Mutating a minibinder against a Rotaria leucine-rich repeat protein

The site on this target mixes greasy side chains with polar ones, spread over short helical stretches and loops. Burying a hydrophobic group is generally favorable, but burying a polar group is costly unless it finds a partner, so a binder has to match both shape and chemistry. The target is the disease resistance R13L4/SHOC-2-like LRR domain-containing protein from Rotaria, and the sequence used may be just one domain of it. All structures and outcomes here are computed, and none has been checked by experiment.

Target sequence: MFNSNLNWDGIPTKIKRAIETSLEHLDEHKFILNDTNIEFIDDYCWDLITCHLKQLLYMNMAHNKLKNLPSHISNLIHLKTLNLTNNHLEKLPPAIISLSHLRILKLGHNHLCSLPRSFGSLKSLEILDLTGNDLHEDSLTNDFFQLSNIYWM

Starting binder, a helical design of 71 residues: MSRLRRMIERLRELAESIPPSKGGFLALVSAHHAVLEFAEKDPSSRDLVAEAFEEGRRLLREFIERYRAAQ

Here is the predicted structure of the unmutated complex.
Amino acid sequence: MFNSNLNWDGIPTKIKRAIETSLEHLDEHKFILNDTNIEFIDDYCWDLITCHLKQLLYMNMAHNKLKNLPSHISNLIHLKTLNLTNNHLEKLPPAIISLSHLRILKLGHNHLCSLPRSFGSLKSLEILDLTGNDLHEDSLTNDFFQLSNIYWM
Amino acid sequence: MSRLRRMIERLRELAESIPPSKGGFLALVSAHHAVLEFAEKDPSSRDLVAEAFEEGRRLLREFIERYRAAQ
Repeated sequence: MFNSNLNWDGIPTKIKRAIETSLEHLDEHKFILNDTNIEFIDDYCWDLITCHLKQLLYMNMAHNKLKNLPSHISNLIHLKTLNLTNNHLEKLPPAIISLSHLRILKLGHNHLCSLPRSFGSLKSLEILDLTGNDLHEDSLTNDFFQLSNIYWM
Repeated sequence: MSRLRRMIERLRELAESIPPSKGGFLALVSAHHAVLEFAEKDPSSRDLVAEAFEEGRRLLREFIERYRAAQ
């Protein structure tokens, strides 16, 4: 279902197309924006995504140039899969721990040097890919190892 | 013994020799990833990719159990 009441002014074409596709296929609960060379998604675009696509289960933004992920991500409370492979992320927002249904988190080939405190509270996590980052032993808190059913990558 | 099976055996040996520490965990994850990359890229090893994945997963789970027991 397409919502013609949305204000599209100033939204990059690739982001607009991804939102429109998600709205036209809301029953699929997917947002796909991979391989688009996007360096930045502004707050307005994030507001559109998180306010109008609250039922998302799957978000793929792999193979872009994103340097950060804002706290808006916590509004996607049903999210089960988040793919951010091959970006330029240096840190994750603390708000990510609110994604209590998250099962698959792909963060391979970023520039992460730390994880948020209480990262071990992601109790639904089944697959975690942290390969190709800048993590070291100080990057892991003791609660990290409470993740007992993880498919480590 | 195939090259992939030798790599899996070395992974197993590494998991047994590394102290149960955060740094040891990261080293084991890196070694497991290297084994999987080889298995996926080597045509003669493709039928063993699932075995390599499951063995690495088992070793990592057991490592975490040792880490938690040592705390």

Mutations are always in the binder, and residues numbered above 100 always belong to the target. The starting design has no reliably predicted binding pose. It stands as the best design so far, and each variant is built on and compared with whichever design holds that place.

The first variant changes G to N at position 23 and F to V at position 25, both in helix 2. The pair is expected to reduce affinity. Neither design docks convincingly, so contacts offer no explanation, and the two mutations cannot be judged separately.

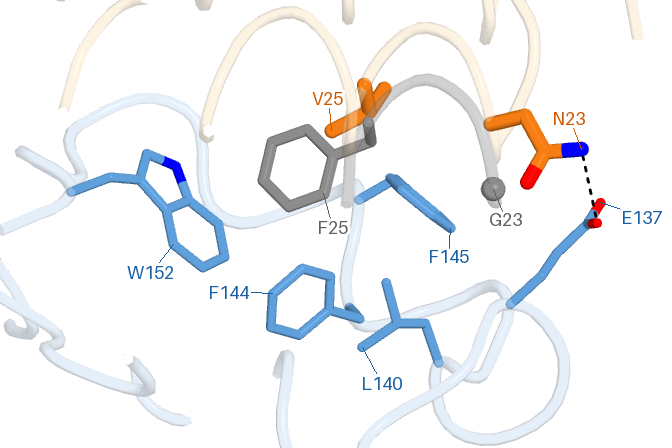
G to N at 23 and F to V at 25 near target E137, L140, F144, F145 and W152, with old side chains in gray, new ones in orange and target residues in blue. In every panel, a dashed line is a polar contact in that particular model; the text counts only contacts that most of the models share.

Next comes F to L at position 25 alone, and predicted affinity falls. The pose remains uncertain. Leucine is still hydrophobic but is smaller and has no flat ring, so greasiness alone may not be enough here.

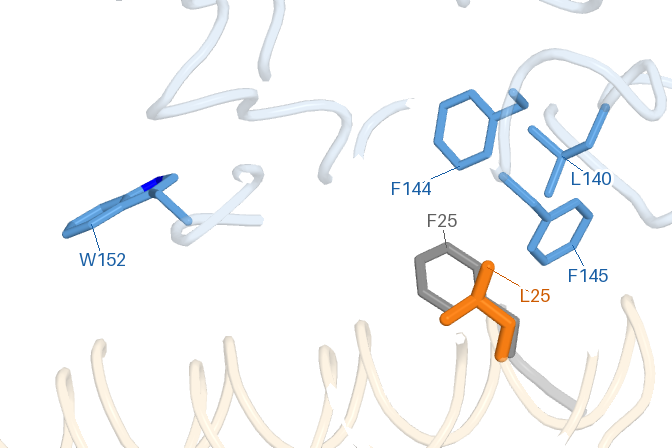
F to L at 25, with target L140, F144, F145 and W152.

F to H at position 25, together with I to V at position 64 in helix 3, is expected to reduce affinity. Histidine keeps a ring but makes it smaller and polar, while valine trims a carbon from isoleucine. Either could matter, and there is no trustworthy pose to decide between them.

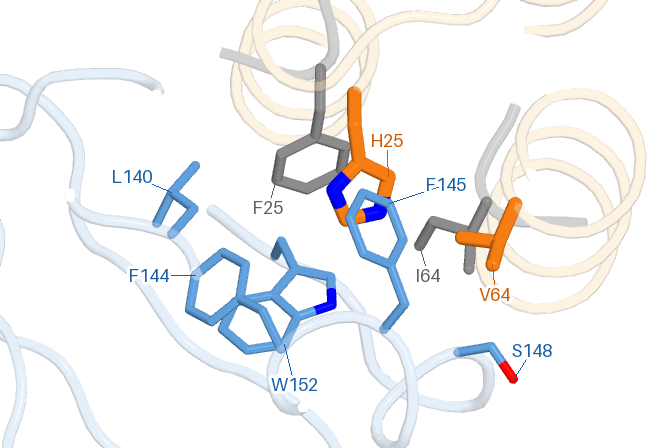
F to H at 25 and I to V at 64, with target L140, F144, F145, S148 and W152.

Combining G to S at position 23 with F to I at position 25 lowers expected affinity. The binder again fails to settle on the target. Isoleucine, like valine, branches close to the backbone and cannot reproduce the shape of a phenyl ring, though the serine may share the blame.

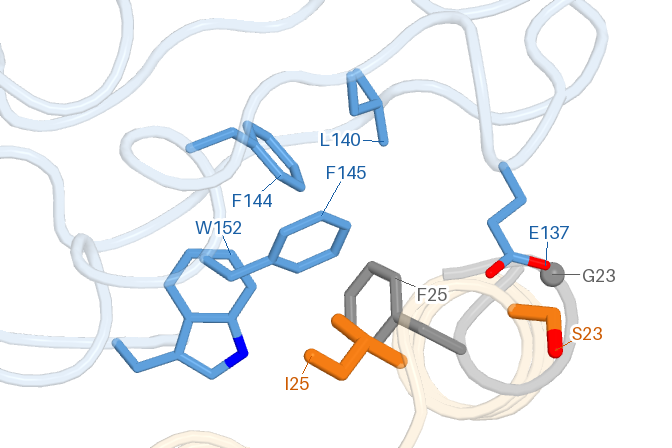
G to S at 23 and F to I at 25, with target E137, L140, F144, F145 and W152.

With H to Y at position 32, in helix 2, expected affinity is essentially unchanged. Both side chains are rings that can form hydrogen bonds, but with neither design placed reliably, the tie says little about this position. The mutation is not kept.

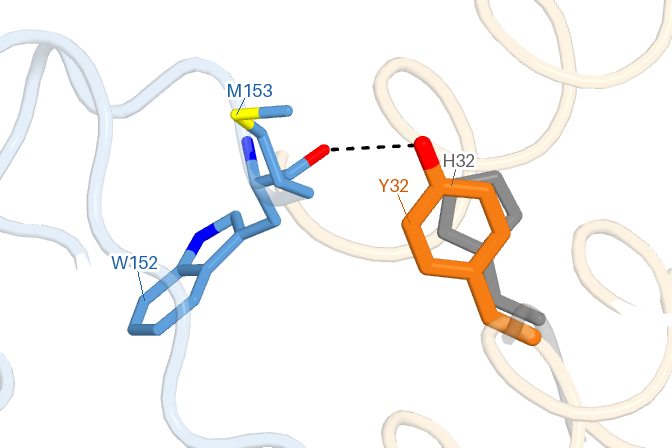
H to Y at 32, with target W152 and M153.

Changing Y to R at position 67, toward the end of helix 3, is expected to reduce affinity. A flexible, positively charged chain replaces an aromatic ring, and no dependable pose emerges to show what the exchange costs.

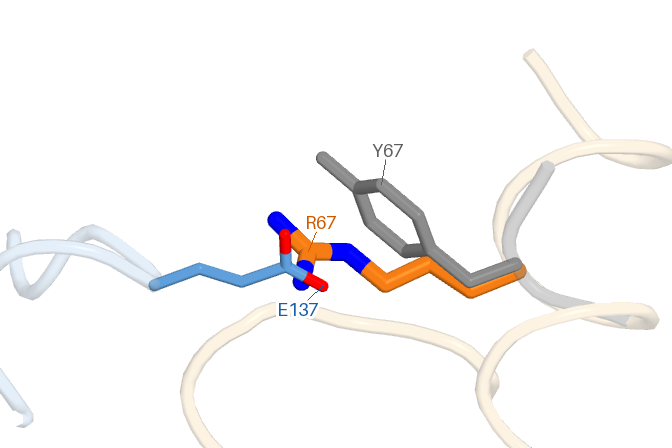
Y to R at 67 near target E137, with the old binder laid onto the new pose.

Another variant pairs F to A at position 25 with E to R at position 54 in helix 3. Predicted affinity drops, and the placement is still unresolved. The charge reversal confounds the result, but every variant lacking F25 has fared worse, which suggests that its large nonpolar ring is useful.

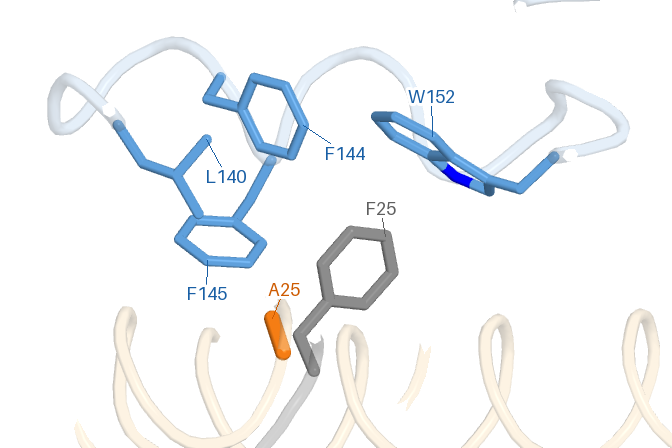
F to A at 25, with target L140, F144, F145 and W152.

L to Y at position 26, in helix 2, is expected to reduce affinity. Tyrosine is bulkier and more polar than leucine and may fit less well, although no reliable contacts support that reading.

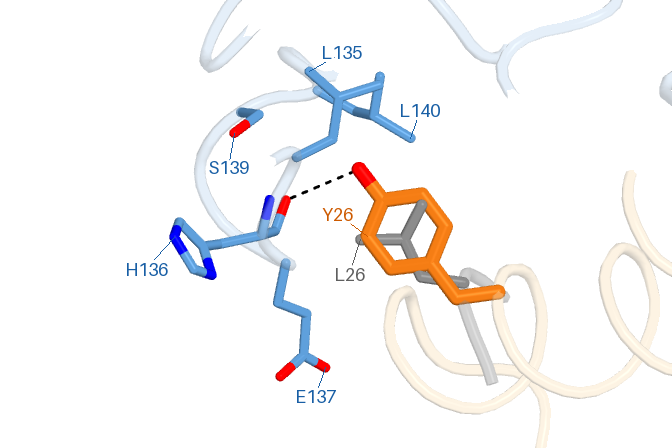
L to Y at 26, with target L135, H136, E137, S139 and L140.

G to R at position 23 with R to K at position 57, in helix 3, leaves expected affinity about where it was. Neither design has a credible pose, so this is weak evidence that either mutation is harmless. The starting design remains the best design so far.

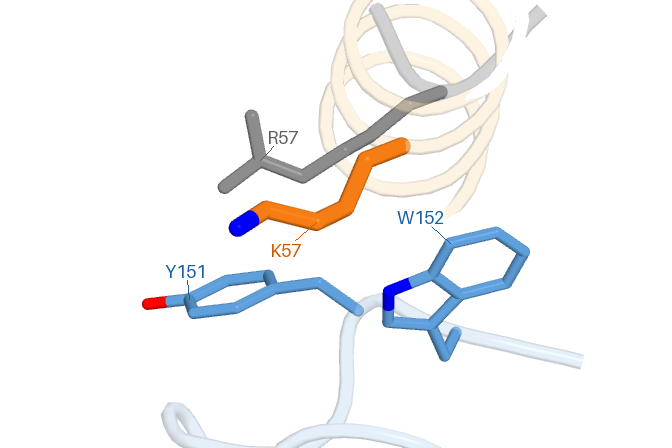
R to K at 57, with target Y151 and W152.

Y to F at position 67 is expected to enhance affinity greatly. The binder now takes up a well-defined pose, with F67 resting against target F145. The only chemical difference is the loss of a hydroxyl. A plausible reading is that this spot favors a wholly nonpolar ring beside the target's phenylalanine, which would also fit the poor result with arginine. This variant becomes the best design so far, and F67 is carried forward.

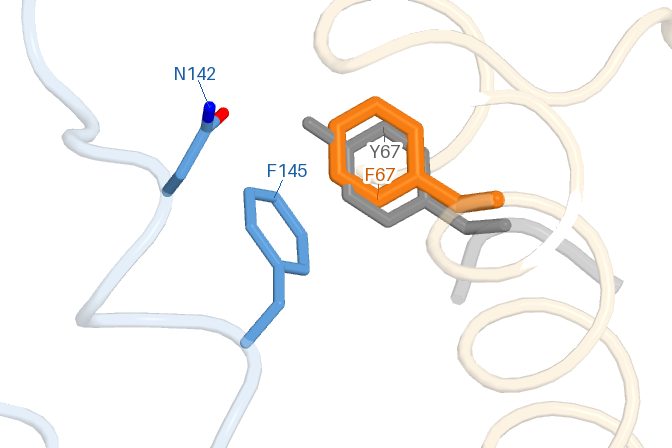
Y to F at 67, with target N142 and F145.

On that background, H to F at position 32 brings a large fall in predicted affinity. H32 lies against target W152 and forms a hydrogen bond to its backbone, whereas with F32 the pose is no longer reliable. Phenylalanine offers a ring but no polar atom, so the lost hydrogen bond is a likely cause. The earlier tie with tyrosine came in a design that had no defined interface to lose.

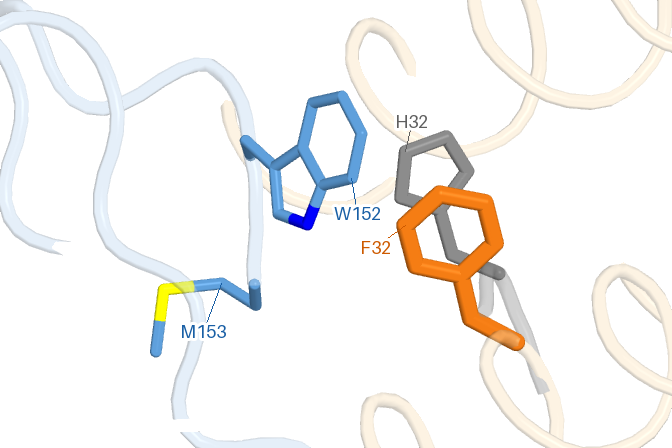
H to F at 32, with target W152 and M153.

K to D at position 22, in helix 2, combined with R to K at position 57, is expected to reduce affinity sharply. K22 lies along target E137, L140 and F145 and makes hydrogen bonds to N142 and the L140 backbone. R57 both touches and hydrogen bonds to target N149 and Y151. The variant has no dependable pose. Aspartate is short and would bring a negative charge near E137, while lysine lacks arginine's broad hydrogen-bonding head, so either mutation could be responsible.

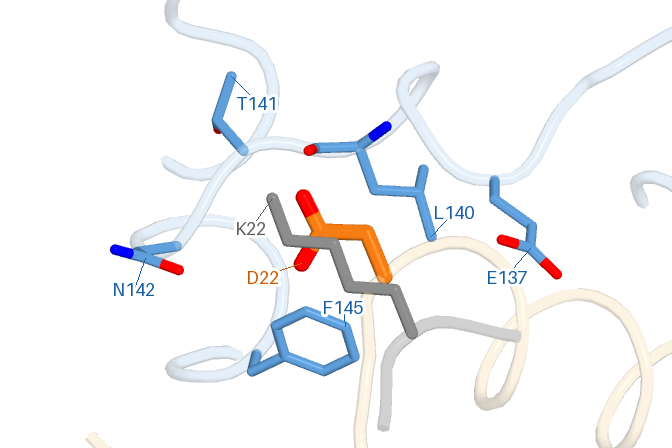
K to D at 22, with target E137, L140, T141, N142 and F145.

I to T at position 64 and F to Q at position 67 together cause a steep loss of expected affinity. Beforehand, I64 sits against target F145 and S148, and F67 also covers F145. Afterward the binder cannot be placed with confidence. Both mutations make a nonpolar partner of F145 polar, which probably spoils that patch, though their separate shares are unknown.

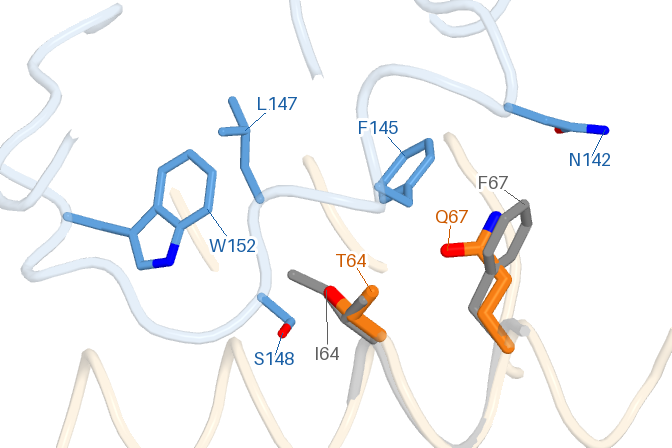
I to T at 64 and F to Q at 67 near target N142, F145, L147, S148 and W152, with the variant laid onto the earlier design's pose.

V to L at position 29 in helix 2, with L to F at position 60 in helix 3, is expected to enhance affinity. V29 only grazes target W152 and M153, while the longer L29 makes full contact with W152. Position 60 meets W152 both before and after, now with an aromatic ring. Binder H33 loses its contact with M153. The larger side chains seem to enclose the tryptophan better from two helices, but neither can be credited alone. Both are kept in the new best design so far.

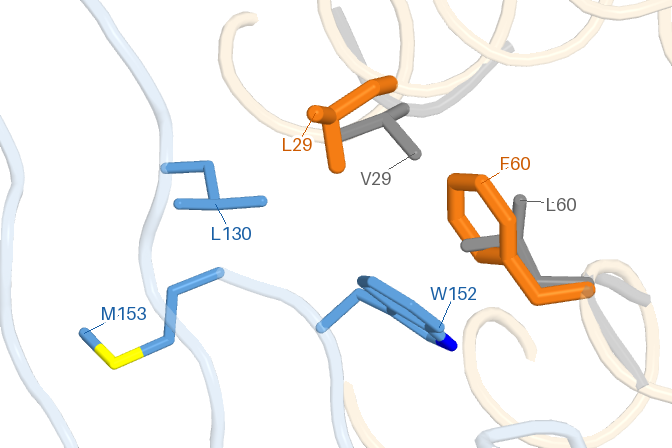
V to L at 29 and L to F at 60, with target L130, W152 and M153.

S to T at position 21, in a loop, and V to L at position 49, in helix 3, make no appreciable difference to predicted affinity. Neither position touches the target consistently, before or after, which fits the result. They are not carried forward.

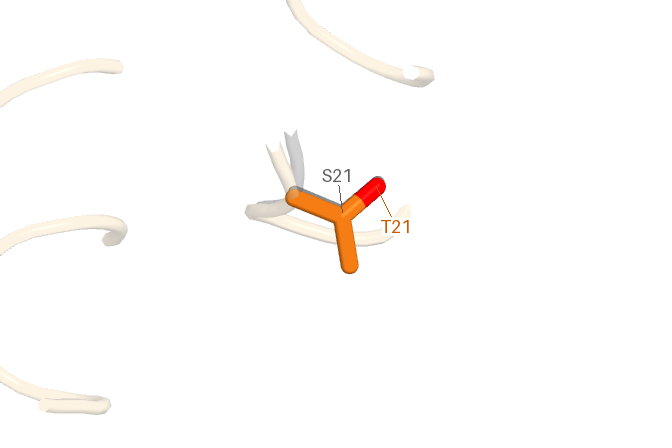
S to T at 21, with no target residue close enough to be drawn.

Pairing K to G at position 22 with L to W at position 36, in helix 2, is expected to reduce affinity. Glycine only brushes target E137, L140 and F145, and the hydrogen bond to the L140 backbone disappears. W36 touches target M153, as L36 did. Nearby, binder H33 regains M153, but H32 no longer lies against W152 and F53 loses M153. The missing lysine and crowding by the bulky tryptophan may both contribute.

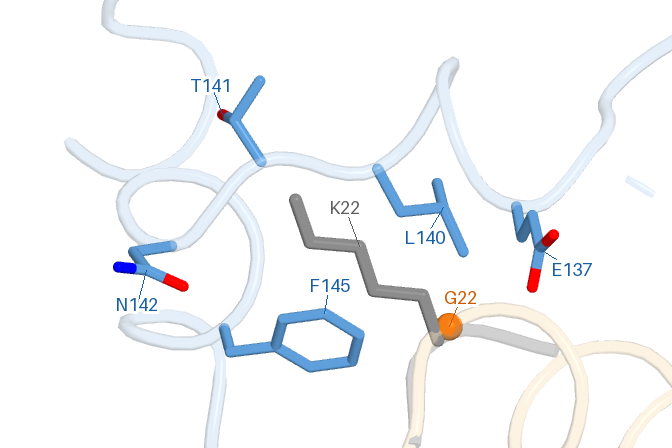
K to G at 22, with target E137, L140, T141, N142 and F145.

For D to G at position 47, in helix 3, expected affinity holds roughly steady. Neither residue makes a lasting contact with the target, so the interface has little to lose or gain. The best design so far is unchanged.

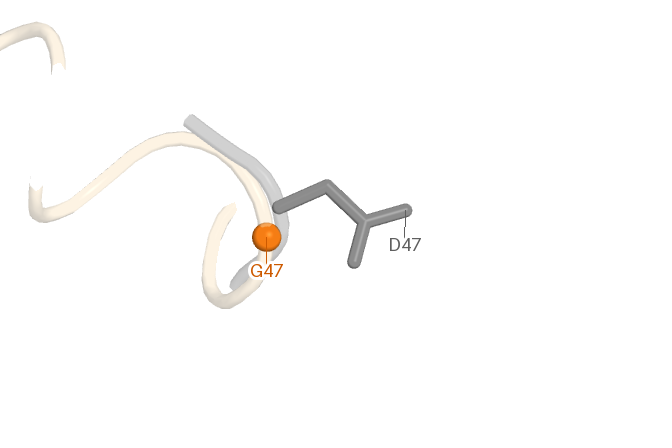
D to G at 47, with no target residue close enough to be drawn.

K to S at position 22 is expected to reduce affinity. Serine keeps the hydrogen bond to the target's L140 backbone and still touches E137 and F145, but it gives up the packing against L140. Binder H33 picks up M153 without making good the loss. This isolated mutation suggests that lysine's length, and perhaps its positive charge near E137, matters beyond the hydrogen bond, consistent with the glycine and aspartate variants.

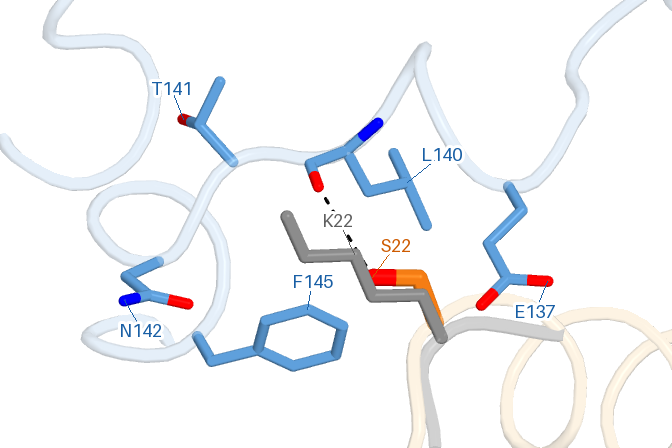
K to S at 22, with target E137, L140, T141, N142 and F145.

The best design overall carries Y to F at position 67, V to L at position 29 and L to F at position 60. It has a confidently modelled interface and is expected to bind far more strongly than the start.

Final binder: MSRLRRMIERLRELAESIPPSKGGFLALLSAHHAVLEFAEKDPSSRDLVAEAFEEGRRLFREFIERFRAAQ

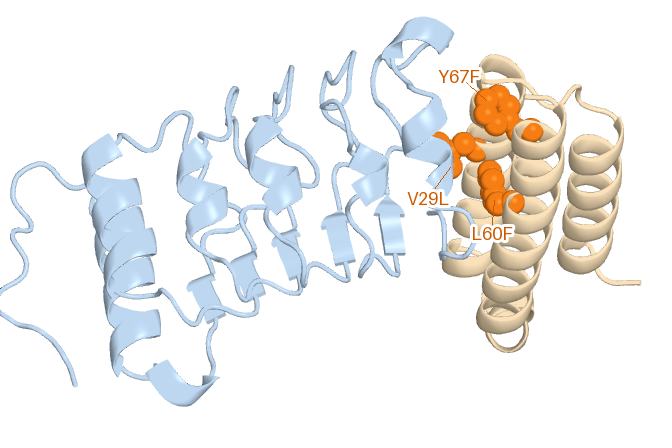
The whole final complex, with the target in pale blue, the binder in pale orange and the side chains that differ from the start as orange spheres.

The predictions favor a binder that uses helices 2 and 3 to cover target F145 and W152 with large nonpolar side chains. F25 touches both, along with L140 and F144, which may explain why no replacement for it does as well. I64 and F67 cover F145, and L29 and F60 flank W152. Around these, binder L26 meets target L135, H136 and L140, while L36 and F53 meet M153.

They also favor specific polar partners beside this core: a long, positive K22 by target E137 and L140, and an H32 that can hydrogen bond to the W152 backbone. In the final model, binder R57 lies along target N149, I150 and Y151, and E54, R61 and Q71 form hydrogen bonds to Y151, N149 and N142 respectively, although none of these four is tested alone.

The changes to avoid, by these predictions, are a smaller side chain at position 25, a polar or charged group at 67, a short residue at 22, phenylalanine at 32 and tyrosine at 26. A polar residue at 64, an acid at 22 and tryptophan at 36 are also suspect, but appear only in paired mutations. Positions 21, 47 and 49 make no consistent contact with the target, and the mutations tried there offer no predicted gain.